The target was an acylphosphatase from Brochothrix, a small enzyme of a family that hydrolyses acyl phosphates. Its site comprised one face of a helix and the neighbouring loops and strands.

Target sequence: MDNLTTCEIQAYGTVQGVGFRYGTLFIARSLGLSGWVKNMPDYSVLIHVKGNKHDIITFIDKLKKGPTPSARVTKLETTWDIEPPIQTDFTIIY

The starting binder was a nanobody: EVQLVESGGGLVQPGGSLTLSCAASGFTSPGYMDAWYRQAPGKKRELVAAIFSSGGTMYMDSVKGRFTISRDNAKNSVYLQMNSLRAEDTAVYYCARIDLSRGDYKSWGQGTLVTVSS

Here is the predicted structure of the unmutated complex.
Amino acid sequence: MDNLTTCEIQAYGTVQGVGFRYGTLFIARSLGLSGWVKNMPDYSVLIHVKGNKHDIITFIDKLKKGPTPSARVTKLETTWDIEPPIQTDFTIIY
Amino acid sequence: EVQLVESGGGLVQPGGSLTLSCAASGFTSPGYMDAWYRQAPGKKRELVAAIFSSGGTMYMDSVKGRFTISRDNAKNSVYLQMNSLRAEDTAVYYCARIDLSRGDYKSWGQGTLVTVSS
Repeated sequence: MDNLTTCEIQAYGTVQGVGFRYGTLFIARSLGLSGWVKNMPDYSVLIHVKGNKHDIITFIDKLKKGPTPSARVTKLETTWDIEPPIQTDFTIIY
Repeated sequence: EVQLVESGGGLVQPGGSLTLSCAASGFTSPGYMDAWYRQAPGKKRELVAAIFSSGGTMYMDSVKGRFTISRDNAKNSVYLQMNSLRAEDTAVYYCARIDLSRGDYKSWGQGTLVTVSS
């Protein structure tokens, strides 16, 4: 039985062009999370993450606060228990 | 277009220190960040540290407390102070400027080799 959990997070606001994906990368790696982050055509940022639930909750809280100086998150949508990302570390995808 | 030139690499013993420098020339509009990446043999290039034009910094966990990224805006230069070096820090180090307003377009330096060995 896999003790890890998964989450899809979609971030809205001033989240593209402000280094959001790089801030996300550093936070995810510091928490030992795996997955990916991607800019979306609707100007949102999409994240799939796998790891310990407590660490994912911490990750979400840090994203809400803006992971970079110029990022402004107005809404985060979360969906738990998604198909796990295949990545074993955390990466920016395009 | 910005051009980047790294310097300061070399051979150093474990526990030693090096300062890498990256001189930028040319013009970049606001909304960029500068970063150091490294690439060890057989591995992909990885982001090590970043500094935003506004001054905020970020570090990968394995280098926090040992490496310090900084920028001198008057000289248009970025530095990486590397202390307490370990064999695992051996890599080619690349400076990058990332234009956050242009889809994270990256301008790269040619790299400077850091070897940490007894």

Every structure and binding outcome here was computed rather than measured. Numbering runs sequentially along each chain, not by an antibody scheme.

The target's helix presented Arg21, Tyr22, Gly23, Phe26 and Ser30. Around it lay Tyr94 and the loops from Gly17 to Gly19 and from Pro67 to Ser70. Each mutant was made from the best design so far, called the baseline, and compared with it.

The first replacement, I98F, changed a CDR3 isoleucine that rested against target Tyr22. In silico, affinity declined sharply, and the starting design remained the baseline. No reliable pose emerged, possibly because a phenyl ring was too large for the space beside the tyrosine.

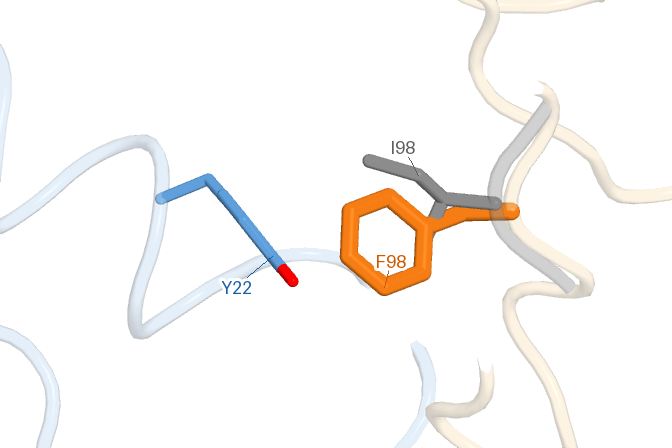
I98F is laid onto the earlier pose beside target Tyr22, with the old side chain gray, the new one orange and the target blue. These views use one predicted model apiece and draw its polar contacts as dashes; the text follows the consensus of the predictions, so the two can differ.

L100F replaced a CDR3 leucine that lay against target Gly17, Val18, Gly19 and Tyr22. The mutant was predicted to gain affinity and became the baseline. Phenylalanine touched the same residues, while binder Met58 lost contact with Tyr22. A flat ring probably covered the exposed backbone of the glycine-rich loop better than a branched chain did.

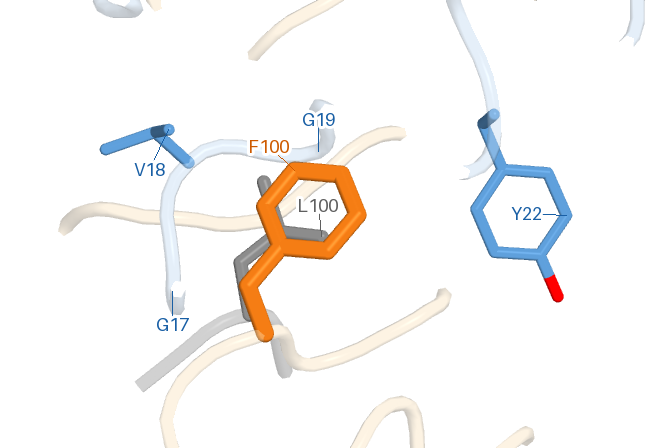
L100F is shown with target Gly17, Val18, Gly19 and Tyr22.

G103D added a side chain where a CDR3 glycine had only grazed target Arg21 and Tyr94. Per the model, binding moved upward, and the replacement was kept. The aspartate formed a salt bridge with Arg21 and settled against Tyr94. The likely benefit was a second negative charge beside an arginine already paired with binder Asp104.

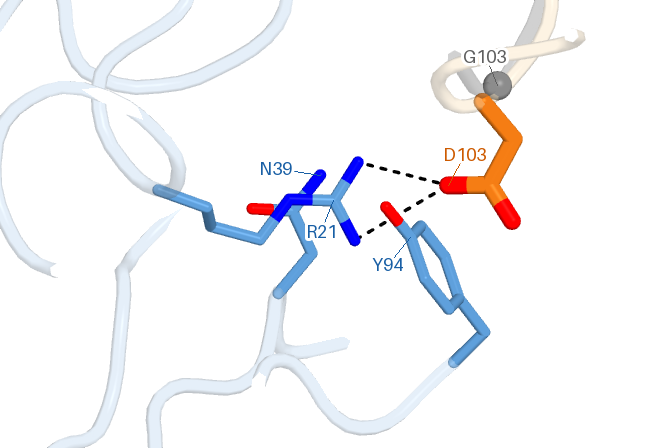
G103D is shown with target Arg21, Asn39 and Tyr94.

G31N altered a CDR1 glycine with no consistent target contact. It basically left predicted binding as it was, and the baseline stood. The asparagine only brushed target Gly17 and Ser70, presumably too lightly to matter.

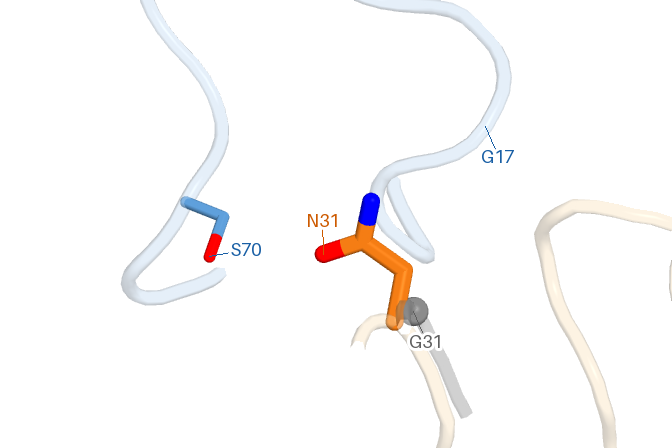
G31N is shown with target Gly17 and Ser70.

F52R and K106V came together. Binder Phe52, in CDR2, had leaned on target Thr68 and Pro69, and Lys106, in CDR3, had hydrogen-bonded to target Tyr22. Computed affinity appeared far lower, and both were dropped. The pose shifted, with the arginine bonding to the backbone of target Pro67, the valine scarcely reaching Tyr22, and framework Leu47 leaving Tyr22 and Phe26. Losing either the ring against proline or the lysine's hydrogen bond could have been responsible.

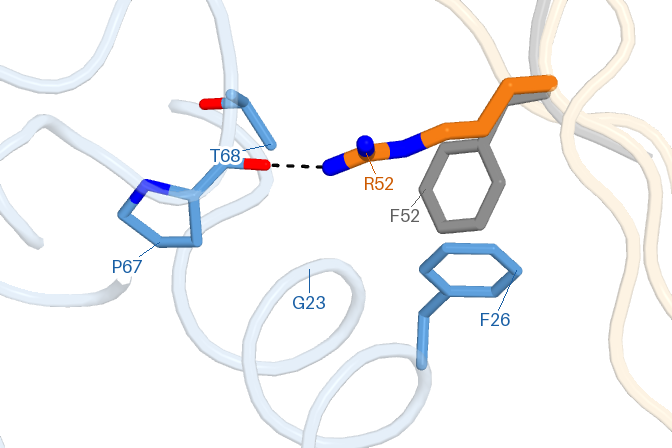
F52R is shown with target Gly23, Phe26, Pro67 and Thr68, the old binder laid onto the new pose.

R102E and D103G changed neighbours in CDR3. Arg102 had no steady partner, whereas Asp103 engaged target Arg21 and Tyr94. Affinity declined in silico, so the baseline stayed. Neither new residue held a contact. Loss of the salt bridge was the likely cause, given the earlier G103D result, though the charge reversal may have contributed.

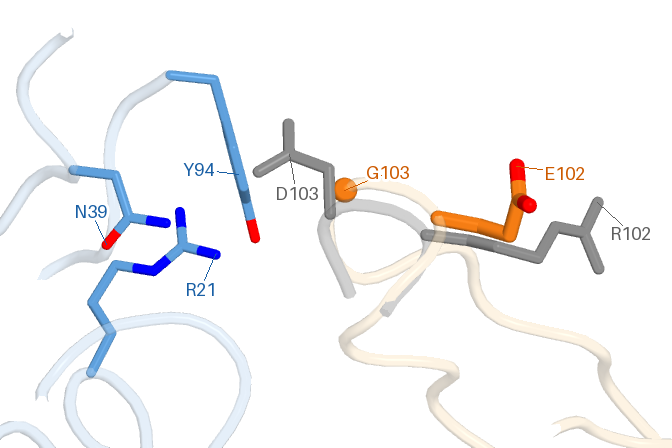
D103G and R102E are shown with target Arg21, Asn39 and Tyr94.

M58D was combined with D104E. Met58, in CDR2, had covered target Gly23, Phe26 and Thr68. Asp104, in CDR3, had paired with target Arg21, lain against Tyr22 and Tyr94, and hydrogen-bonded to the latter. The mutant was predicted to lose much of its affinity and was discarded. It could not be placed with confidence, so its contacts offered no explanation, although burying a charge against Phe26 would plausibly be costly.

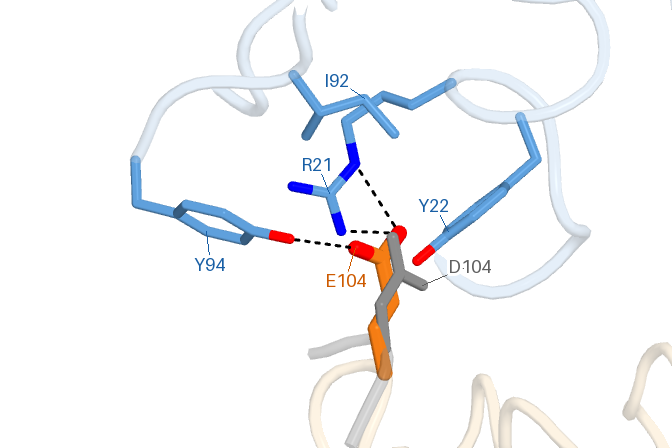
D104E is shown with target Arg21, Tyr22, Ile92 and Tyr94.

M58G with D104E revisited the same methionine over target Phe26 and the same aspartate beside Arg21. Modelled binding moved steeply downward, and neither was kept. Glycine hardly reached Phe26. Glutamate retained Arg21 and Tyr22 but lost Tyr94, while binder Asp103 lost its salt bridge and Phe52 left target Pro69. Both the missing hydrophobic cover and the longer acid may have hurt.

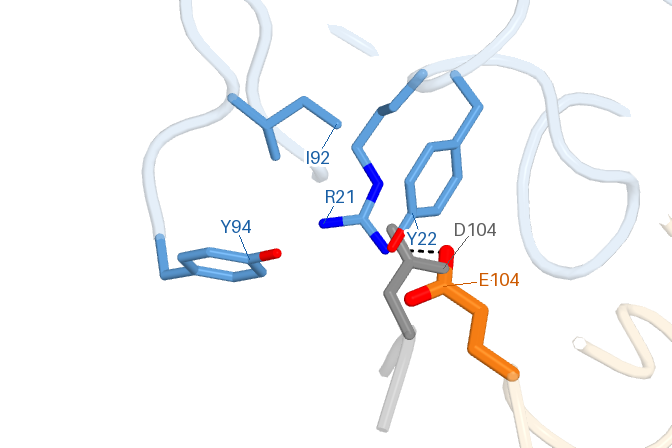
D104E is drawn beside target Arg21, Tyr22, Ile92 and Tyr94.

F100Y and D103N modified the ring on target Gly17, Val18 and Gly19 and the aspartate beside Arg21 and Tyr94. Their effect was to reduce predicted binding greatly, leaving the baseline in place. Tyrosine kept the loop contacts, and asparagine offered Arg21 a hydrogen bond in place of a salt bridge. The lost charge or a poorly accommodated hydroxyl could have explained the drop.

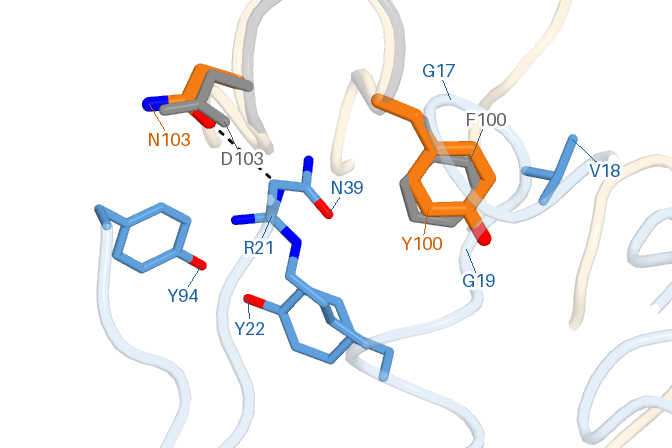
F100Y and D103N are shown with target Gly17 to Gly19, Arg21, Tyr22, Asn39 and Tyr94.

G31N returned alongside S54A. Binder Gly31 had no lasting contact, and Ser54, in CDR2, skimmed target Pro69 and Ser70. Predicted affinity seemed higher, and both entered the baseline. Alanine skimmed the same residues, and asparagine grazed target Gly17. Since G31N alone had been neutral, the gain probably came from S54A or the combination, but the contacts did not show why.

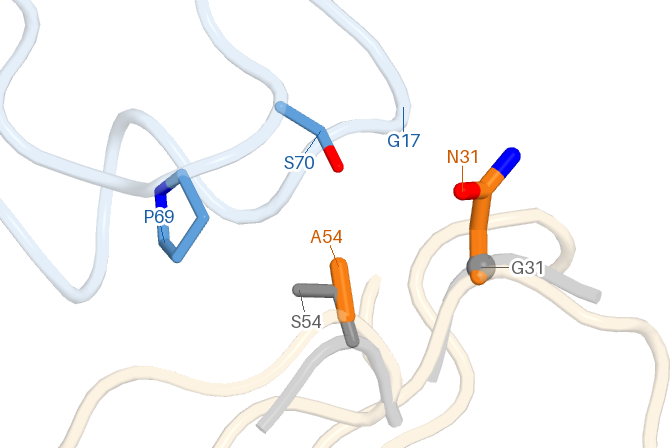
S54A and G31N are shown with target Gly17, Pro69 and Ser70.

Y59D and D104R replaced a CDR2 tyrosine at the edge of target Phe26 and the aspartate that engaged Arg21, Tyr22 and Tyr94. In silico, affinity fell far below the baseline, which was retained. The new aspartate remained marginal, and the arginine kept only a packing contact with Tyr94. A positive charge in place of Arg21's partner was the likelier cause, though it was not tested alone.

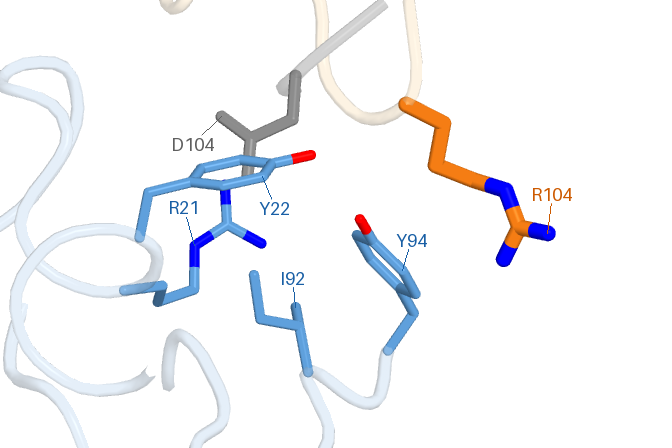
D104R is shown with target Arg21, Tyr22, Ile92 and Tyr94.

G55N and F100L changed a CDR2 glycine that brushed target Pro69 and the phenylalanine on the glycine-rich loop. The mutant was expected from the calculation to lose affinity and was set aside. Asparagine found no steady partner, while leucine still touched Gly17, Val18 and Gly19. Giving up the ring probably undid its earlier benefit, despite a new hydrogen bond from binder Asn31 to the Gly17 backbone. The share of G55N remained unknown.

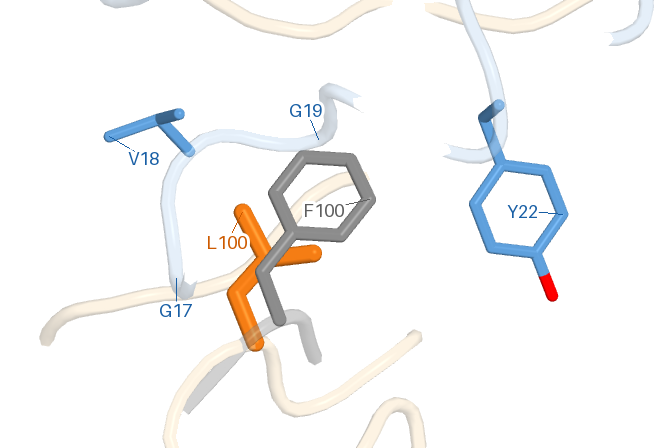
F100L is shown with target Gly17, Val18, Gly19 and Tyr22.

D103Y exchanged the aspartate paired with target Arg21 for an aromatic residue. Per the model, binding moved downward, and the aspartate stayed. Tyrosine lay against target Tyr94, but that packing apparently did not repay the lost salt bridge.

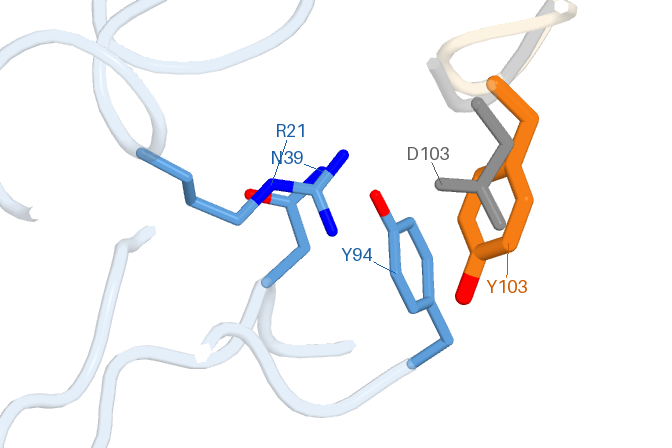
D103Y is shown with target Arg21, Asn39 and Tyr94.

F100M put a flexible chain where the ring had covered target Gly17, Val18 and Gly19. It cut predicted binding severely and was not adopted. Methionine missed Gly19, binder Leu47 left target Tyr22, and binder Asp103 lost its salt bridge. The rigid ring may therefore have helped position CDR3 as well as covering the loop.

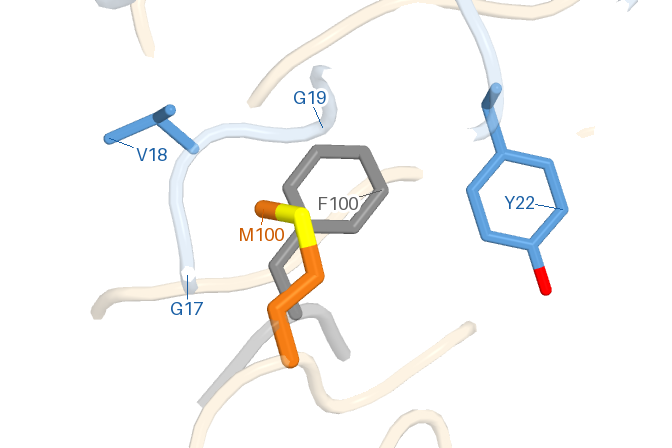
F100M is shown with target Gly17, Val18, Gly19 and Tyr22.

T57A and I98V shortened a CDR2 threonine without a stable contact and the isoleucine against target Tyr22. Computed affinity appeared higher, and this mutant became the baseline. Alanine made no steady contact, valine still met Tyr22, and framework Met60 gained contact with target Phe26. Relief of crowding beside Tyr22 would fit the I98F result, but neither replacement was isolated.

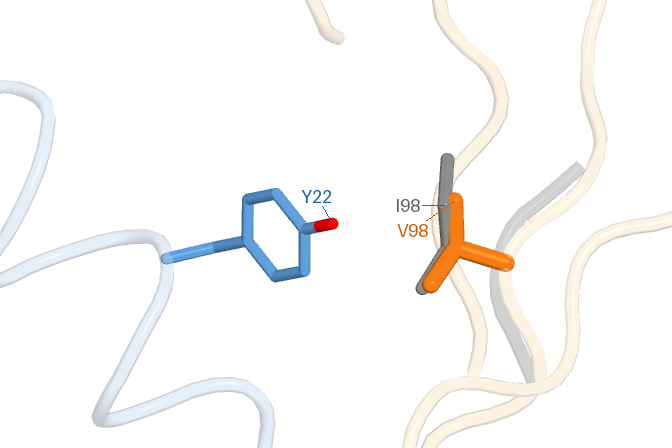
I98V is shown with target Tyr22.

M33I changed the CDR1 methionine that also rested on target Tyr22. Affinity declined greatly in silico, so methionine was retained. Isoleucine still touched Tyr22, which even gained a hydrogen bond from binder Tyr37 and contact with Phe100. The contacts did not explain the loss, though a chain branched near the backbone may have fitted poorly.

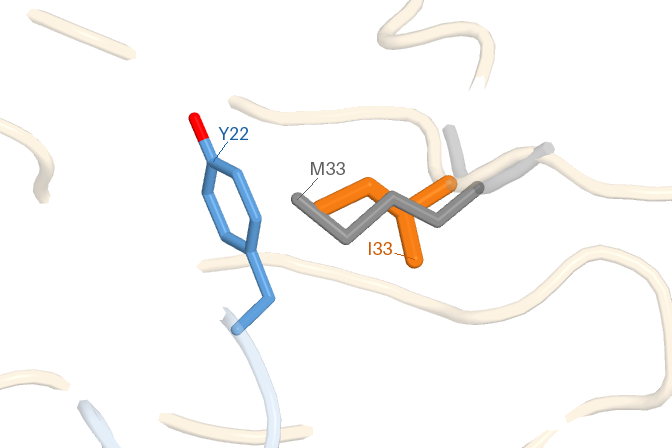
M33I is shown with target Tyr22.

F52Q and K106Y replaced the ring against target Thr68 and Pro69 and the lysine bonded to Tyr22. The mutant was predicted to lose considerable affinity and was dropped. The new tyrosine preserved the hydrogen bond, but glutamine held no contact. The pose shifted, and the framework lost contacts with target Tyr22, Phe26 and Ser30. As with F52R, this suggested that Phe52 steadied the pose, although position 106 had changed both times.

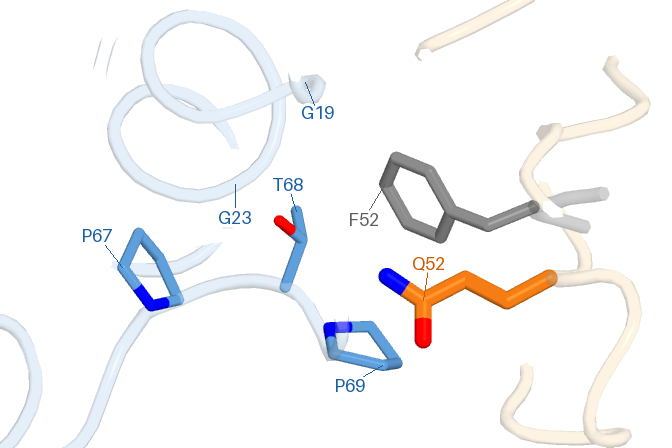
F52Q is shown with target Gly19, Gly23, Pro67, Thr68 and Pro69.

M33F and F100M altered the methionine on target Tyr22 and the phenylalanine on the glycine-rich loop. Together they greatly reduced modelled binding, and the baseline held. Both new residues kept their predecessors' partners, but binder Asp104 lost its hold on target Tyr94. F100M alone had already been very costly, so little could be inferred about M33F.

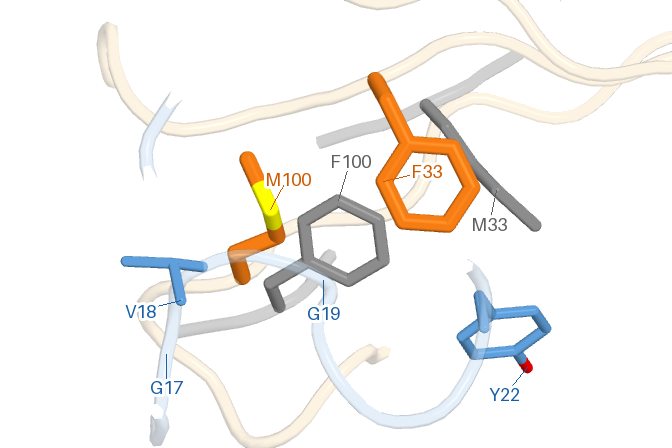
F100M and M33F are shown with target Gly17, Val18, Gly19 and Tyr22.

The best design overall carried G31N, S54A, T57A, I98V, L100F and G103D. It was predicted to bind far better than the start, with a confidently modelled interface.

Final sequence: EVQLVESGGGLVQPGGSLTLSCAASGFTSPNYMDAWYRQAPGKKRELVAAIFSAGGAMYMDSVKGRFTISRDNAKNSVYLQMNSLRAEDTAVYYCARVDFSRDDYKSWGQGTLVTVSS

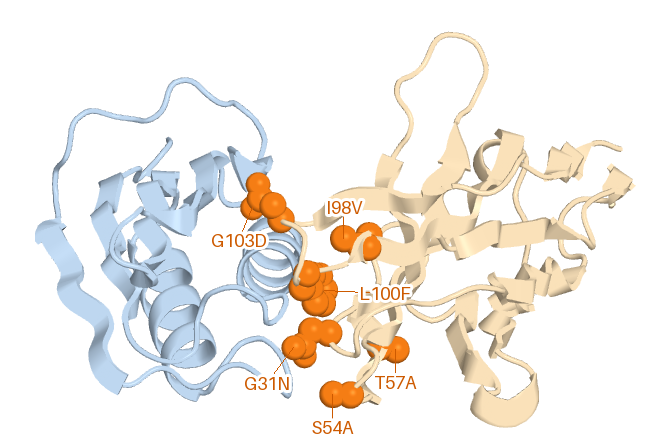
The final complex is shown with the target pale blue, the binder pale orange and the side chains that differ from the start as orange spheres.

The predictions favored a binder that joined close hydrophobic packing to an acidic patch. Target Tyr22 was best surrounded by methionine at binder position 33, a small aliphatic residue at 98 and a hydrogen-bonding partner such as Lys106. The glycine-rich loop preferred phenylalanine at 100, and target Arg21 preferred aspartates at both 103 and 104, the latter also bonding to Tyr94. Binder Phe52 covered target Thr68 and Pro69, while Leu47, Ala50, Met58 and Met60 gathered around target Phe26.

Single replacements argued against a bulky ring at 98, isoleucine at 33, methionine at 100 and loss of the charge at 103. Less directly, paired replacements argued against polar residues at 52, an acid or glycine at 58, tyrosine at 100, and a longer or positive side chain at 104.